# Antibody substitutions against hydroxyisourate hydrolase

Target, hydroxyisourate hydrolase: MSAGLTTHVLDTSQEGPASGVEVTLQRVDRSGETETLTAGTTNDDGRLDEPLLGPDEMESGTYQLVFDVGRYYRDGPGGSSFLETVPVRFVIDEPDEQYHVPLLLSPGGYTTYRGS

Starting antibody Fv, numbered sequentially along VH and along VL: VH: EVQLQESGPSLVKPSQTLSLTCSVTGDSITDGRWSWIRKFPGNKLEYMGYISYKGSATYHPSLKSRISITRDTSKNQYYLQLNSVTTEDTATYYCARGDLKYWGQGTSVTVSS VL: DIVLTQSPATLSVTPGDSVSLSCRASQSFGNTIHWYQQKSHESPRLLIKYIDELESGIPSRFSGSGSGTDFTLSINSVETEDFGMYFCQQLYQRQITFGGGTKLEIK

Computed backbone of the complex, before any changes:
Amino acid sequence: MSAGLTTHVLDTSQEGPASGVEVTLQRVDRSGETETLTAGTTNDDGRLDEPLLGPDEMESGTYQLVFDVGRYYRDGPGGSSFLETVPVRFVIDEPDEQYHVPLLLSPGGYTTYRGS
Amino acid sequence: EVQLQESGPSLVKPSQTLSLTCSVTGDSITDGRWSWIRKFPGNKLEYMGYISYKGSATYHPSLKSRISITRDTSKNQYYLQLNSVTTEDTATYYCARGDLKYWGQGTSVTVSS
Amino acid sequence: DIVLTQSPATLSVTPGDSVSLSCRASQSFGNTIHWYQQKSHESPRLLIKYIDELESGIPSRFSGSGSGTDFTLSINSVETEDFGMYFCQQLYQRQITFGGGTKLEIK
Repeated sequence: MSAGLTTHVLDTSQEGPASGVEVTLQRVDRSGETETLTAGTTNDDGRLDEPLLGPDEMESGTYQLVFDVGRYYRDGPGGSSFLETVPVRFVIDEPDEQYHVPLLLSPGGYTTYRGS
Repeated sequence: EVQLQESGPSLVKPSQTLSLTCSVTGDSITDGRWSWIRKFPGNKLEYMGYISYKGSATYHPSLKSRISITRDTSKNQYYLQLNSVTTEDTATYYCARGDLKYWGQGTSVTVSS
Repeated sequence: DIVLTQSPATLSVTPGDSVSLSCRASQSFGNTIHWYQQKSHESPRLLIKYIDELESGIPSRFSGSGSGTDFTLSINSVETEDFGMYFCQQLYQRQITFGGGTKLEIK
């Protein structure tokens, strides 16, 4: 498996992928300041067209994914939104590995984890 | 405090190679990303590319065929090399940390016969 | 293609005026809009990150706002030290793009 960072957004209330979710990847320094590394919008499969990090971009450190789910719900069939942004802060300490960090959404909550 | 300083020639002839050095103090170039940006006459800014902690570089697509960003970790310096310059490469060149919070003072480069 | 269109290109004001500088993105994307000031013979200085987060040490007369594709830098009661160039900046995918700039000059 090639090293890299990917995500997948699923909407459990629609029983399928969440298309049109804006996703930002940030690197977080020791002071908590952020640097945006890449950003994109989920496609019809709930994925990004490019990995968040390719193999040559993988670096140890603290990272944060920020999902704009509020816009997704307001623009989509879900109506008003309880959630606005979902930040997921995590560590990459083995940059030669693959990291997959999906987001499972419902109107009232979410689940994230390191997948495969 | 992080400080960056550009150095290199102020005049380069067309078709030659522009070579610039960024000296970094107060931070290690083996952490994060380190960038080159230029400002053209008329005040247009162009992000040129960066080098990562592993020494891998990523470039703006319009420059990819003639740009190289390299480093020397023992000197805490990184470098810009731009080949086959034309008068359109006349600009002020800046080095900056990847978050674009810390910038060098800039170095003016004129490409002229 | 990411394009940031800043308007107006030049804004002439008297110290004490309040002004707004526009940045329009070619497509809608989150909060990765940042604002920089560049005075003559200086490097760019970060003013505002993530649309509306004022950078440490920046005077409170500066503020940012916007959503979707339309973003604004506001300066309440312009001071003489504020004259210069202002750039918005966005990251989309892996590309960092700057707007064309607005020159704030004395009337």

All structures and binding effects described here were computed, and none was measured.

Round 1. VL Leu91Glu, in CDR-L3, was predicted to diminish binding greatly. In the starting design, the leucine lay against Thr36, Leu37 and Thr38 on a strand of the target. The glutamate variant could not be placed on the target with confidence, so its contacts are unknown. A carboxylate is costly to bury without a partner, and it was probably a poor match for a patch that offered methyl groups and no positive charge. The starting design remained the parent.

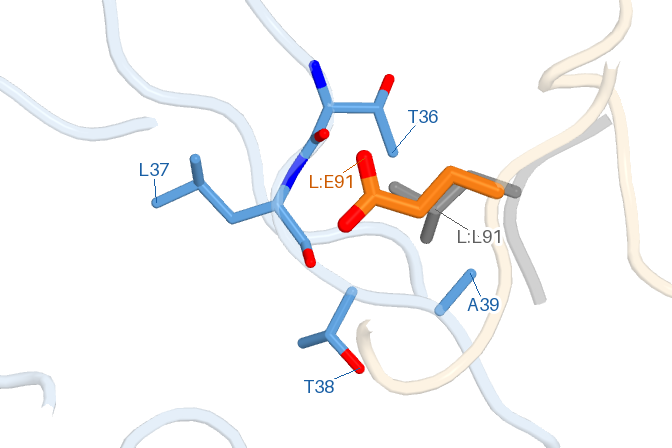
VL Leu91Glu overlaid on the parent's pose near target Thr36, Leu37, Thr38 and Ala39, with the old side chain in gray, the new one in orange and target residues in blue. Here and below, any dashes link polar atoms that lie close in one sampled model; the text follows the consensus of the predictions, so the two can differ.

Round 2. VL Gly30Ser, in CDR-L1, gave a better predicted binder. Glycine had offered only a backbone hydrogen bond to target Glu22. Serine kept that bond and used its hydroxyl to reach both Glu22 and target Arg71, while the backbone of VH Lys54 picked up a hydrogen bond to target Glu59. A hydroxyl can donate to a carboxylate and accept from an arginine, which plausibly suited it to this charged spot. The variant became the parent.

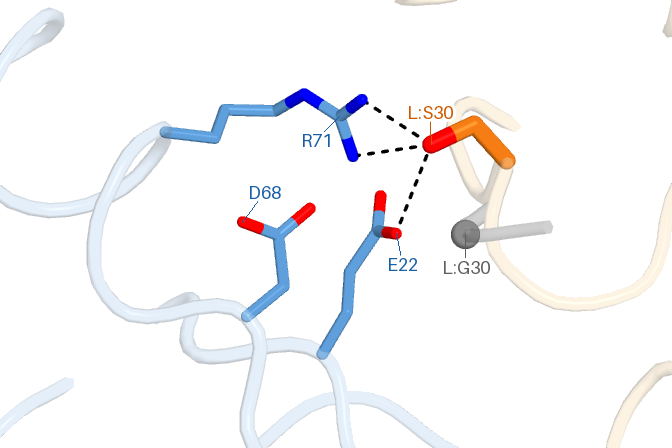
VL Gly30Ser with target Glu22, Asp68 and Arg71.

Round 3. VH Tyr53His, in CDR-H2, left predicted binding about the same. The tyrosine had hydrogen-bonded to target Arg27 and rested against Arg27 and Glu59. Histidine gave up Arg27, packed against target Glu57 and Glu59, and formed hydrogen bonds to Glu59 and the backbone of target Met58. Elsewhere, VH Gly32 and VH Arg33 gained hydrogen bonds, but VH Lys54 lost its contacts with Glu59, and VH Asp31 came close to that residue's like charge. The gains and losses seem to have cancelled, and the parent kept its tyrosine.

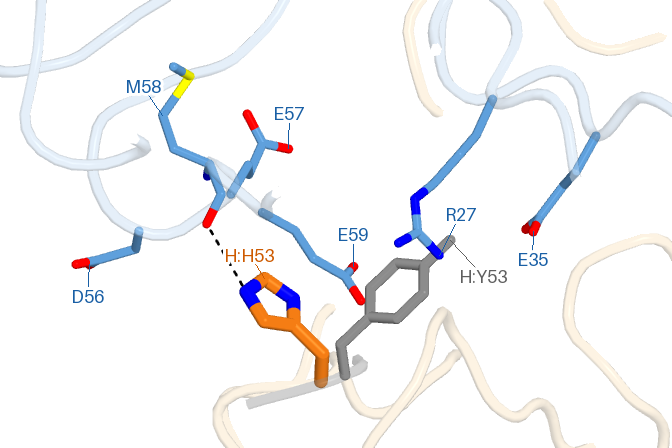
VH Tyr53His with target Arg27, Glu57, Met58 and Glu59.

Round 4. VH Ser56Lys, also in CDR-H2, brought neither a clear predicted gain nor a loss. Serine had no consistent partner, whereas lysine reached target Asp56, packing against it and forming a salt bridge. VL Arg94 added contacts with target Thr38 and Glu50, while VH Tyr53 lost its packing on target Arg27 and VH Lys54 let go of target Glu59. Those losses may have offset the new pairings, and a salt bridge at the margin of an interface often adds little because water competes for both charges. The substitution was not kept.

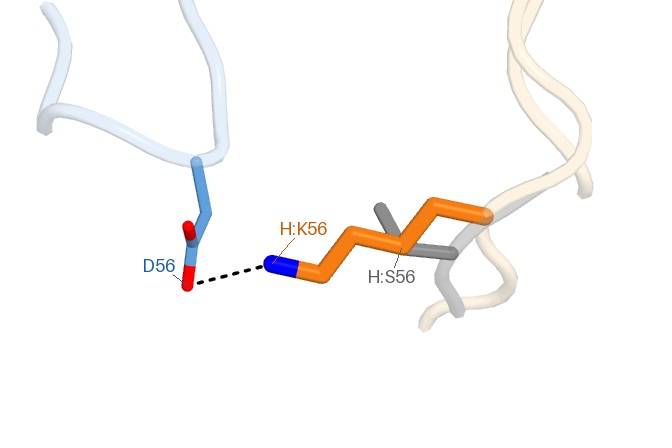
VH Ser56Lys with target Asp56.

Round 5. VH Arg33Asn, in CDR-H1, produced a large predicted loss. The arginine had packed against target Leu37, and with asparagine no reliable pose emerged. Arginine combines a long stem that can lie along a leucine with a positive charge that complements an acidic surface such as this one. Asparagine lacks both the reach and the charge, so either could have been responsible. The parent was unchanged.

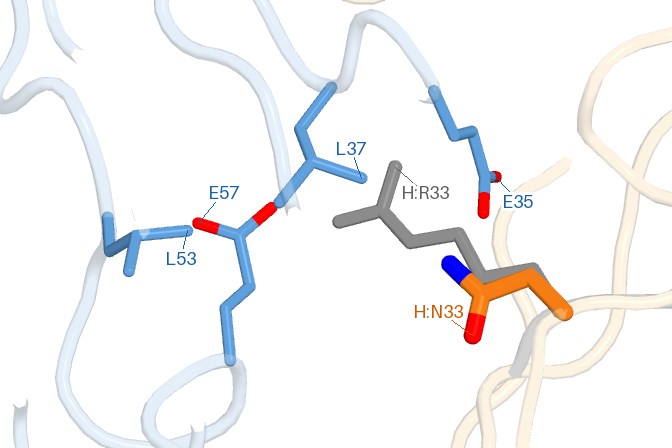
VH Arg33Asn overlaid on the parent's pose near target Glu35, Leu37, Leu53 and Glu57.

Round 6. VH Lys54Ser, in CDR-H2, made a poorer predicted binder. The lysine side chain had hydrogen-bonded to the backbone of target Met58, and the residue also contacted target Glu59 through packing and its own backbone. Serine packed on and hydrogen-bonded to Glu59, joined by VH Ser52, but it did not reach Met58. Across the interface, VL Phe29 lost its packing on target Ala39 and Gly40, and VL Ser30 lost its backbone bond to target Glu22. A long, positive side chain appeared to suit this acidic loop better, although the distant losses may also have counted. Lysine stayed.

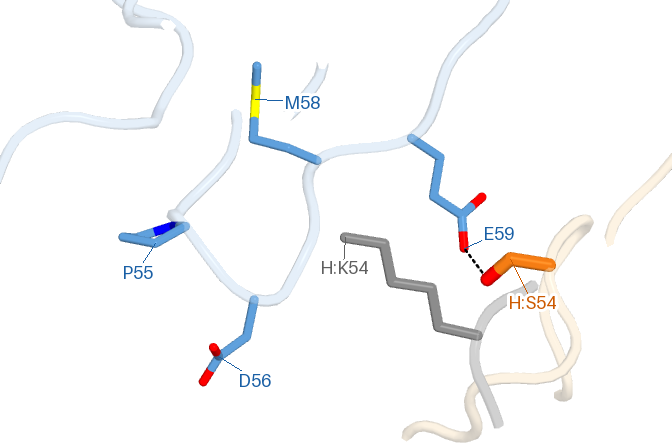
VH Lys54Ser with target Pro55, Asp56, Met58 and Glu59.

Round 7. VL Tyr92Asn, in CDR-L3, was predicted to diminish binding sharply. Tyrosine had only grazed target Ala39, Gly40 and Thr41, and asparagine kept just a faint contact with Ala39. VH Arg33 and VL Arg94 gained salt bridges and VL Phe29 gained a backbone hydrogen bond, while VH Lys54 and VL Ser30 lost backbone bonds. These shifts do not explain so large a drop. The ring may have helped to hold the VL loops in shape, a role that contacts with the target would not reveal. The variant was discarded.

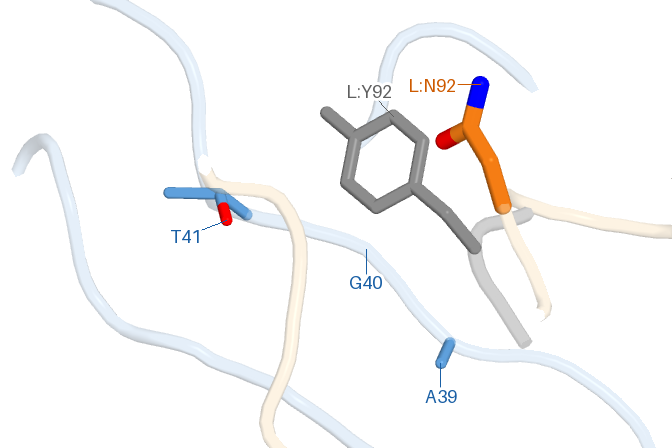
VL Tyr92Asn with target Ala39, Gly40 and Thr41.

Round 8. VL Phe29Met, in CDR-L1, led to a predicted loss. The phenyl ring had rested on target Glu22, Ala39 and Gly40. Methionine merely brushed target Glu22, Thr41 and Arg71, and a new salt bridge from VL Arg94 to target Glu50 did not make up the difference. Alanine and glycine leave the surface of a strand open, and a flat, rigid ring probably covered it better than a flexible chain could, even though both are hydrophobic. The parent retained phenylalanine.

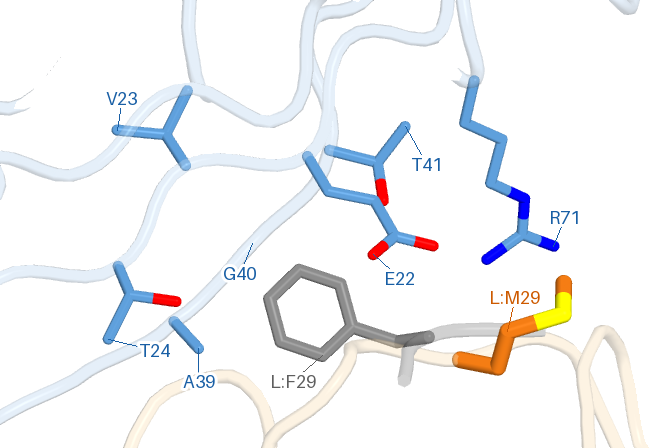
VL Phe29Met with target Glu22, Ala39, Gly40, Thr41 and Arg71.

Round 9. VL Asn31Tyr, in CDR-L1, was predicted to boost binding. Asparagine had hydrogen-bonded to target Thr24, and tyrosine exchanged that bond for packing against Thr24 and Val66. VL Ser28 also gained a hydrogen bond to target Arg71, while VH Lys54 lost its contacts with target Glu59. The methyl groups of threonine and valine make a good seat for an aromatic ring, and covering them was apparently worth more than the original polar contact. This variant, carrying VL Gly30Ser/Asn31Tyr, became the parent.

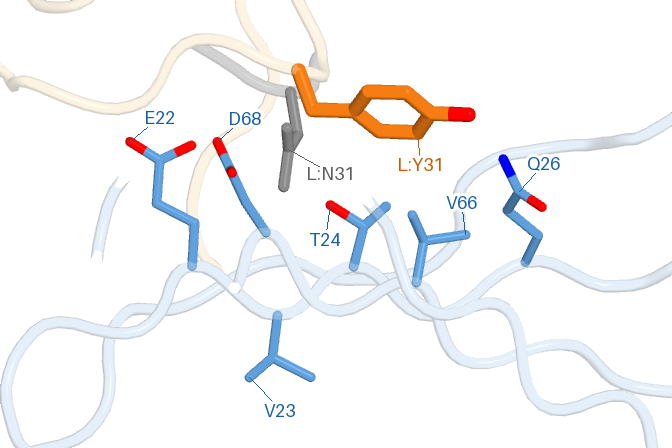
VL Asn31Tyr with target Glu22, Thr24, Gln26 and Val66.

Round 10. VL Tyr92Gln yielded a much poorer predicted binder. In the new parent, the tyrosine packed against target Gly40, whereas glutamine only skimmed Ala39 and Gly40. Glutamine is longer than the asparagine of round 7, yet it too failed to replace the ring. This suggested that a broad aromatic face mattered more than a polar tip, although the lost contact was small for such an effect. The substitution was rejected.

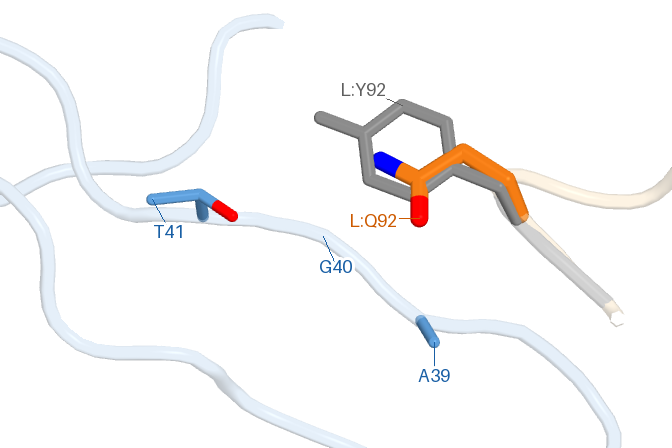
VL Tyr92Gln with target Ala39, Gly40 and Thr41.

Round 11. VL Ser28Leu, in CDR-L1, had no clear effect on predicted binding. Serine's hydrogen bond to target Arg71 disappeared, and leucine made only glancing contact with target Glu22, Thr41 and Arg71. Meanwhile, VL Ser30 regained a side-chain hydrogen bond to Glu22. Either that bond compensated or the original one contributed little, and these polar surroundings offered the leucine little to pack against. The parent kept serine.

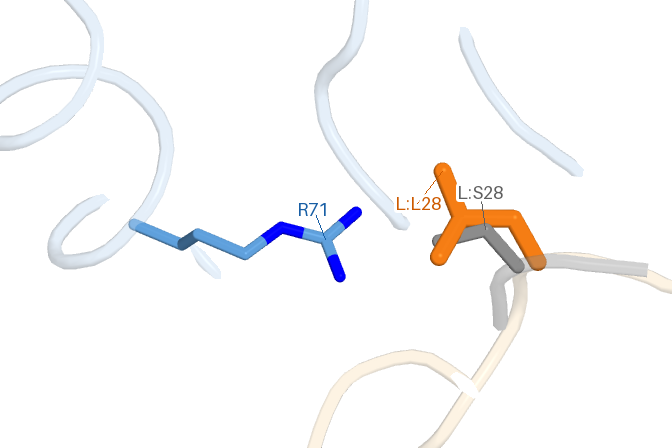
VL Ser28Leu with target Arg71.

Round 12. With VL Tyr50Val, in CDR-L2, the predicted loss was large. The tyrosine had formed hydrogen bonds with target Gln26, Thr34 and Thr36. Valine, short and without a hydroxyl, made none of them and scarcely reached Gln26 and Thr36. VL Tyr31 acquired contacts with target Asp68 and Thr85, but these did not rescue the variant. This polar cluster on the target's strands seemed to need a side chain that could both span the gap and hydrogen-bond on arrival. Tyrosine was retained.

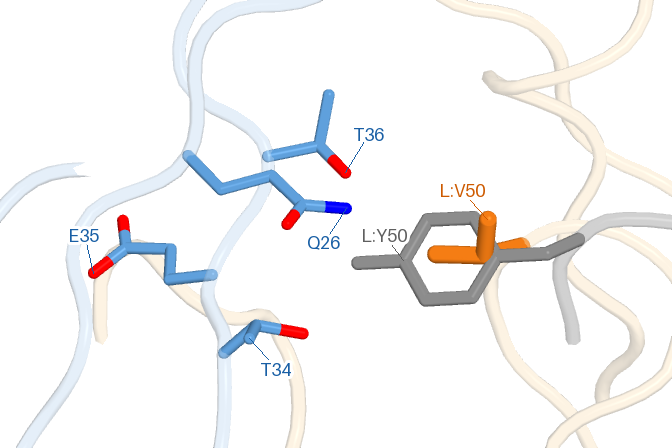
VL Tyr50Val with target Gln26, Thr34, Glu35 and Thr36.

Round 13. VH Arg33Asn, now made in the parent from round 9, was again a far poorer predicted binder. Here the arginine both packed on target Leu37 and hydrogen-bonded to its backbone. As in round 5, the asparagine variant had no dependable pose. The improvements in CDR-L1 evidently could not stand in for this VH contact, which supported its role as an anchor. The parent stood.

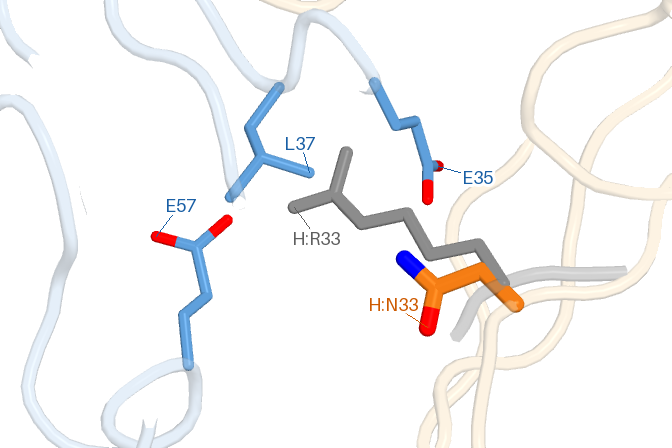
VH Arg33Asn overlaid on the parent's pose near target Glu35, Leu37 and Glu57.

Round 14. VH Ser56Asn was predicted to leave binding essentially unchanged. Serine had been in marginal contact with target Asp56, and asparagine formed a hydrogen bond to that residue's backbone. Together with the lysine of round 4, this suggested a tolerant position at the rim, where a new polar contact did little more than replace one with water. Asparagine was not carried forward.

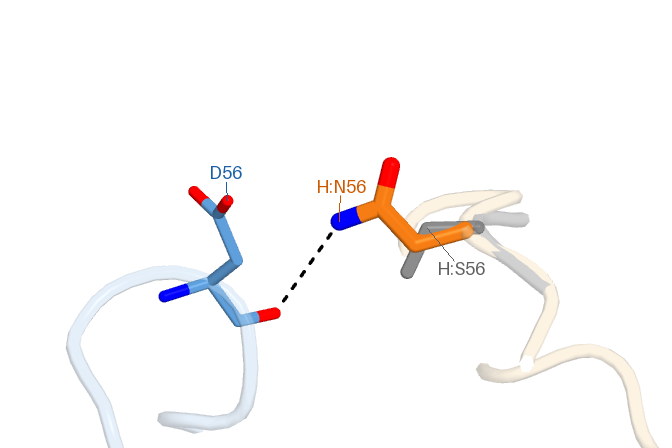
VH Ser56Asn with target Asp56.

Round 15. VL Leu91Val proved about equal to the parent as a predicted binder. Valine packed against target Thr36 and Thr38, just as leucine had. Nearby, VL Tyr92 gained packing on target Ala39 and VL Arg94 a backbone hydrogen bond to Thr38, while VL Ser30 added a bond to target Glu22. Set beside the glutamate of round 1, the result implied that nonpolar character mattered more here than exact length. Leucine remained in the parent.

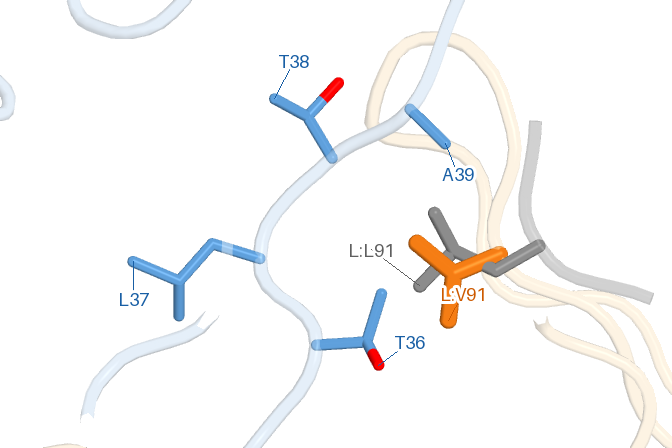
VL Leu91Val with target Thr36, Leu37, Thr38 and Ala39.

Round 16. VL Phe29Thr was predicted to diminish binding. The ring had covered target Glu22, Val23, Ala39 and Gly40, and threonine replaced all this with a hydrogen bond from its backbone to target Arg71. VL Tyr50 gained packing on target Thr34, and VL Tyr92 gained contacts with Ala39 and Thr41, without recovering the loss. Like methionine before it, threonine left the patch uncovered, which pointed again to the value of the ring's shape. The variant was dropped.

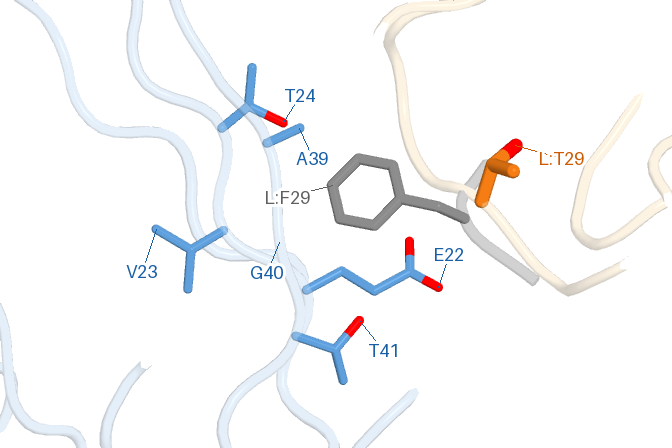
VL Phe29Thr with target Glu22, Val23, Ala39 and Gly40.

Round 17. VL Tyr92Ser resulted in a large predicted loss. Tyrosine had lain against target Gly40, and the serine variant found no convincing position on the target. Keeping a hydroxyl without the ring was therefore not enough. Asparagine, glutamine and serine had all fared badly, consistent with a need for bulk or aromaticity, though any role in supporting the loops remained a conjecture. The parent kept tyrosine.

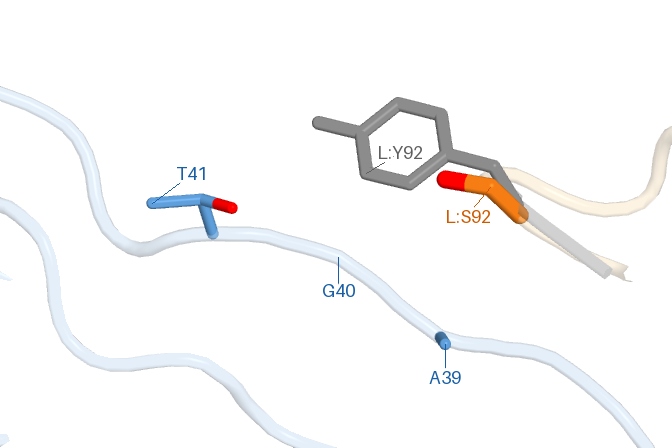
VL Tyr92Ser with target Ala39, Gly40 and Thr41.

Round 18. VL Arg94Leu, in CDR-L3, made a much poorer predicted binder. The arginine had hydrogen-bonded to the backbone of target Pro51 and Leu52 and formed a salt bridge with target Glu57. With leucine, the complex could not be modelled confidently. A guanidinium group can serve backbone carbonyls and a carboxylate at once, whereas leucine can serve neither, so the substitution probably removed a main anchor. It was not adopted.

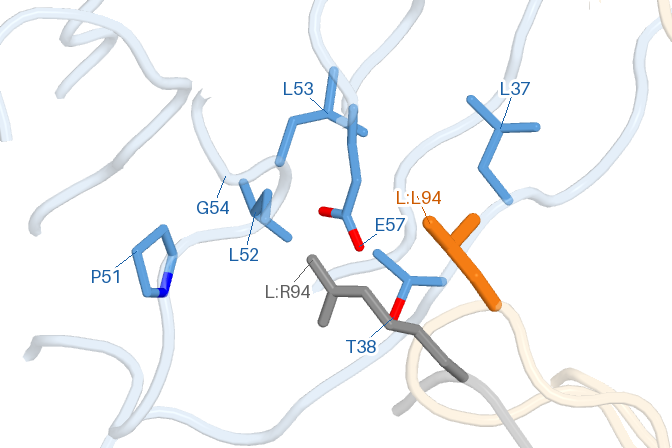
VL Arg94Leu with target Pro51, Leu52, Leu53 and Glu57.

The best design overall was the parent established in round 9, which differed from the start by VL Gly30Ser/Asn31Tyr. It was a far better predicted binder than the starting design, and its interface was modelled with moderate confidence.

Final design: VH: EVQLQESGPSLVKPSQTLSLTCSVTGDSITDGRWSWIRKFPGNKLEYMGYISYKGSATYHPSLKSRISITRDTSKNQYYLQLNSVTTEDTATYYCARGDLKYWGQGTSVTVSS VL: DIVLTQSPATLSVTPGDSVSLSCRASQSFSYTIHWYQQKSHESPRLLIKYIDELESGIPSRFSGSGSGTDFTLSINSVETEDFGMYFCQQLYQRQITFGGGTKLEIK

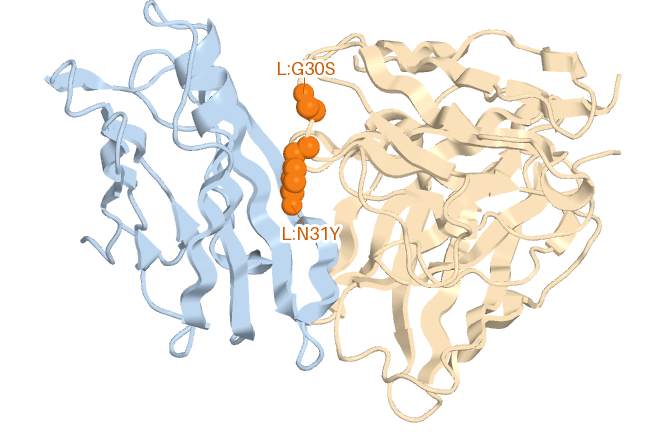
The whole final complex, with the target in pale blue, the binder in pale orange and the side chains that differ from the start as orange spheres.

For this target, the predictions favored long, positive side chains that reach backbone carbonyls in an acidic neighborhood: VL Arg94 at target Pro51, Leu52 and Glu57, VH Arg33 at target Leu37 and, with a smaller effect, VH Lys54 at target Met58. Along the target's strands they favored aromatic rings, with VL Phe29 over Glu22, Val23, Ala39 and Gly40, VL Tyr31 on Thr24 and Val66, VL Tyr92 against Gly40, and VL Tyr50 hydrogen-bonding to Gln26, Thr34 and Thr36. A small hydroxyl side chain suited VL position 30, beside target Glu22 and Arg71, and either leucine or valine suited VL position 91, against target Thr36 and Thr38.

VH positions 53 and 56 and VL position 28 tolerated the substitutions tried, with no predicted gain. The final model also included a salt bridge from the framework residue VL Lys49 to target Glu33, packing of VH Asp99 on target Glu35, and backbone hydrogen bonds from VL Gln93 to target Thr38 and Ala39, but these binder residues were never varied. The predictions argued against replacing the positive anchors with shorter, neutral residues, giving up the rings at VL positions 29, 50 and 92, and placing a negative charge at VL position 91.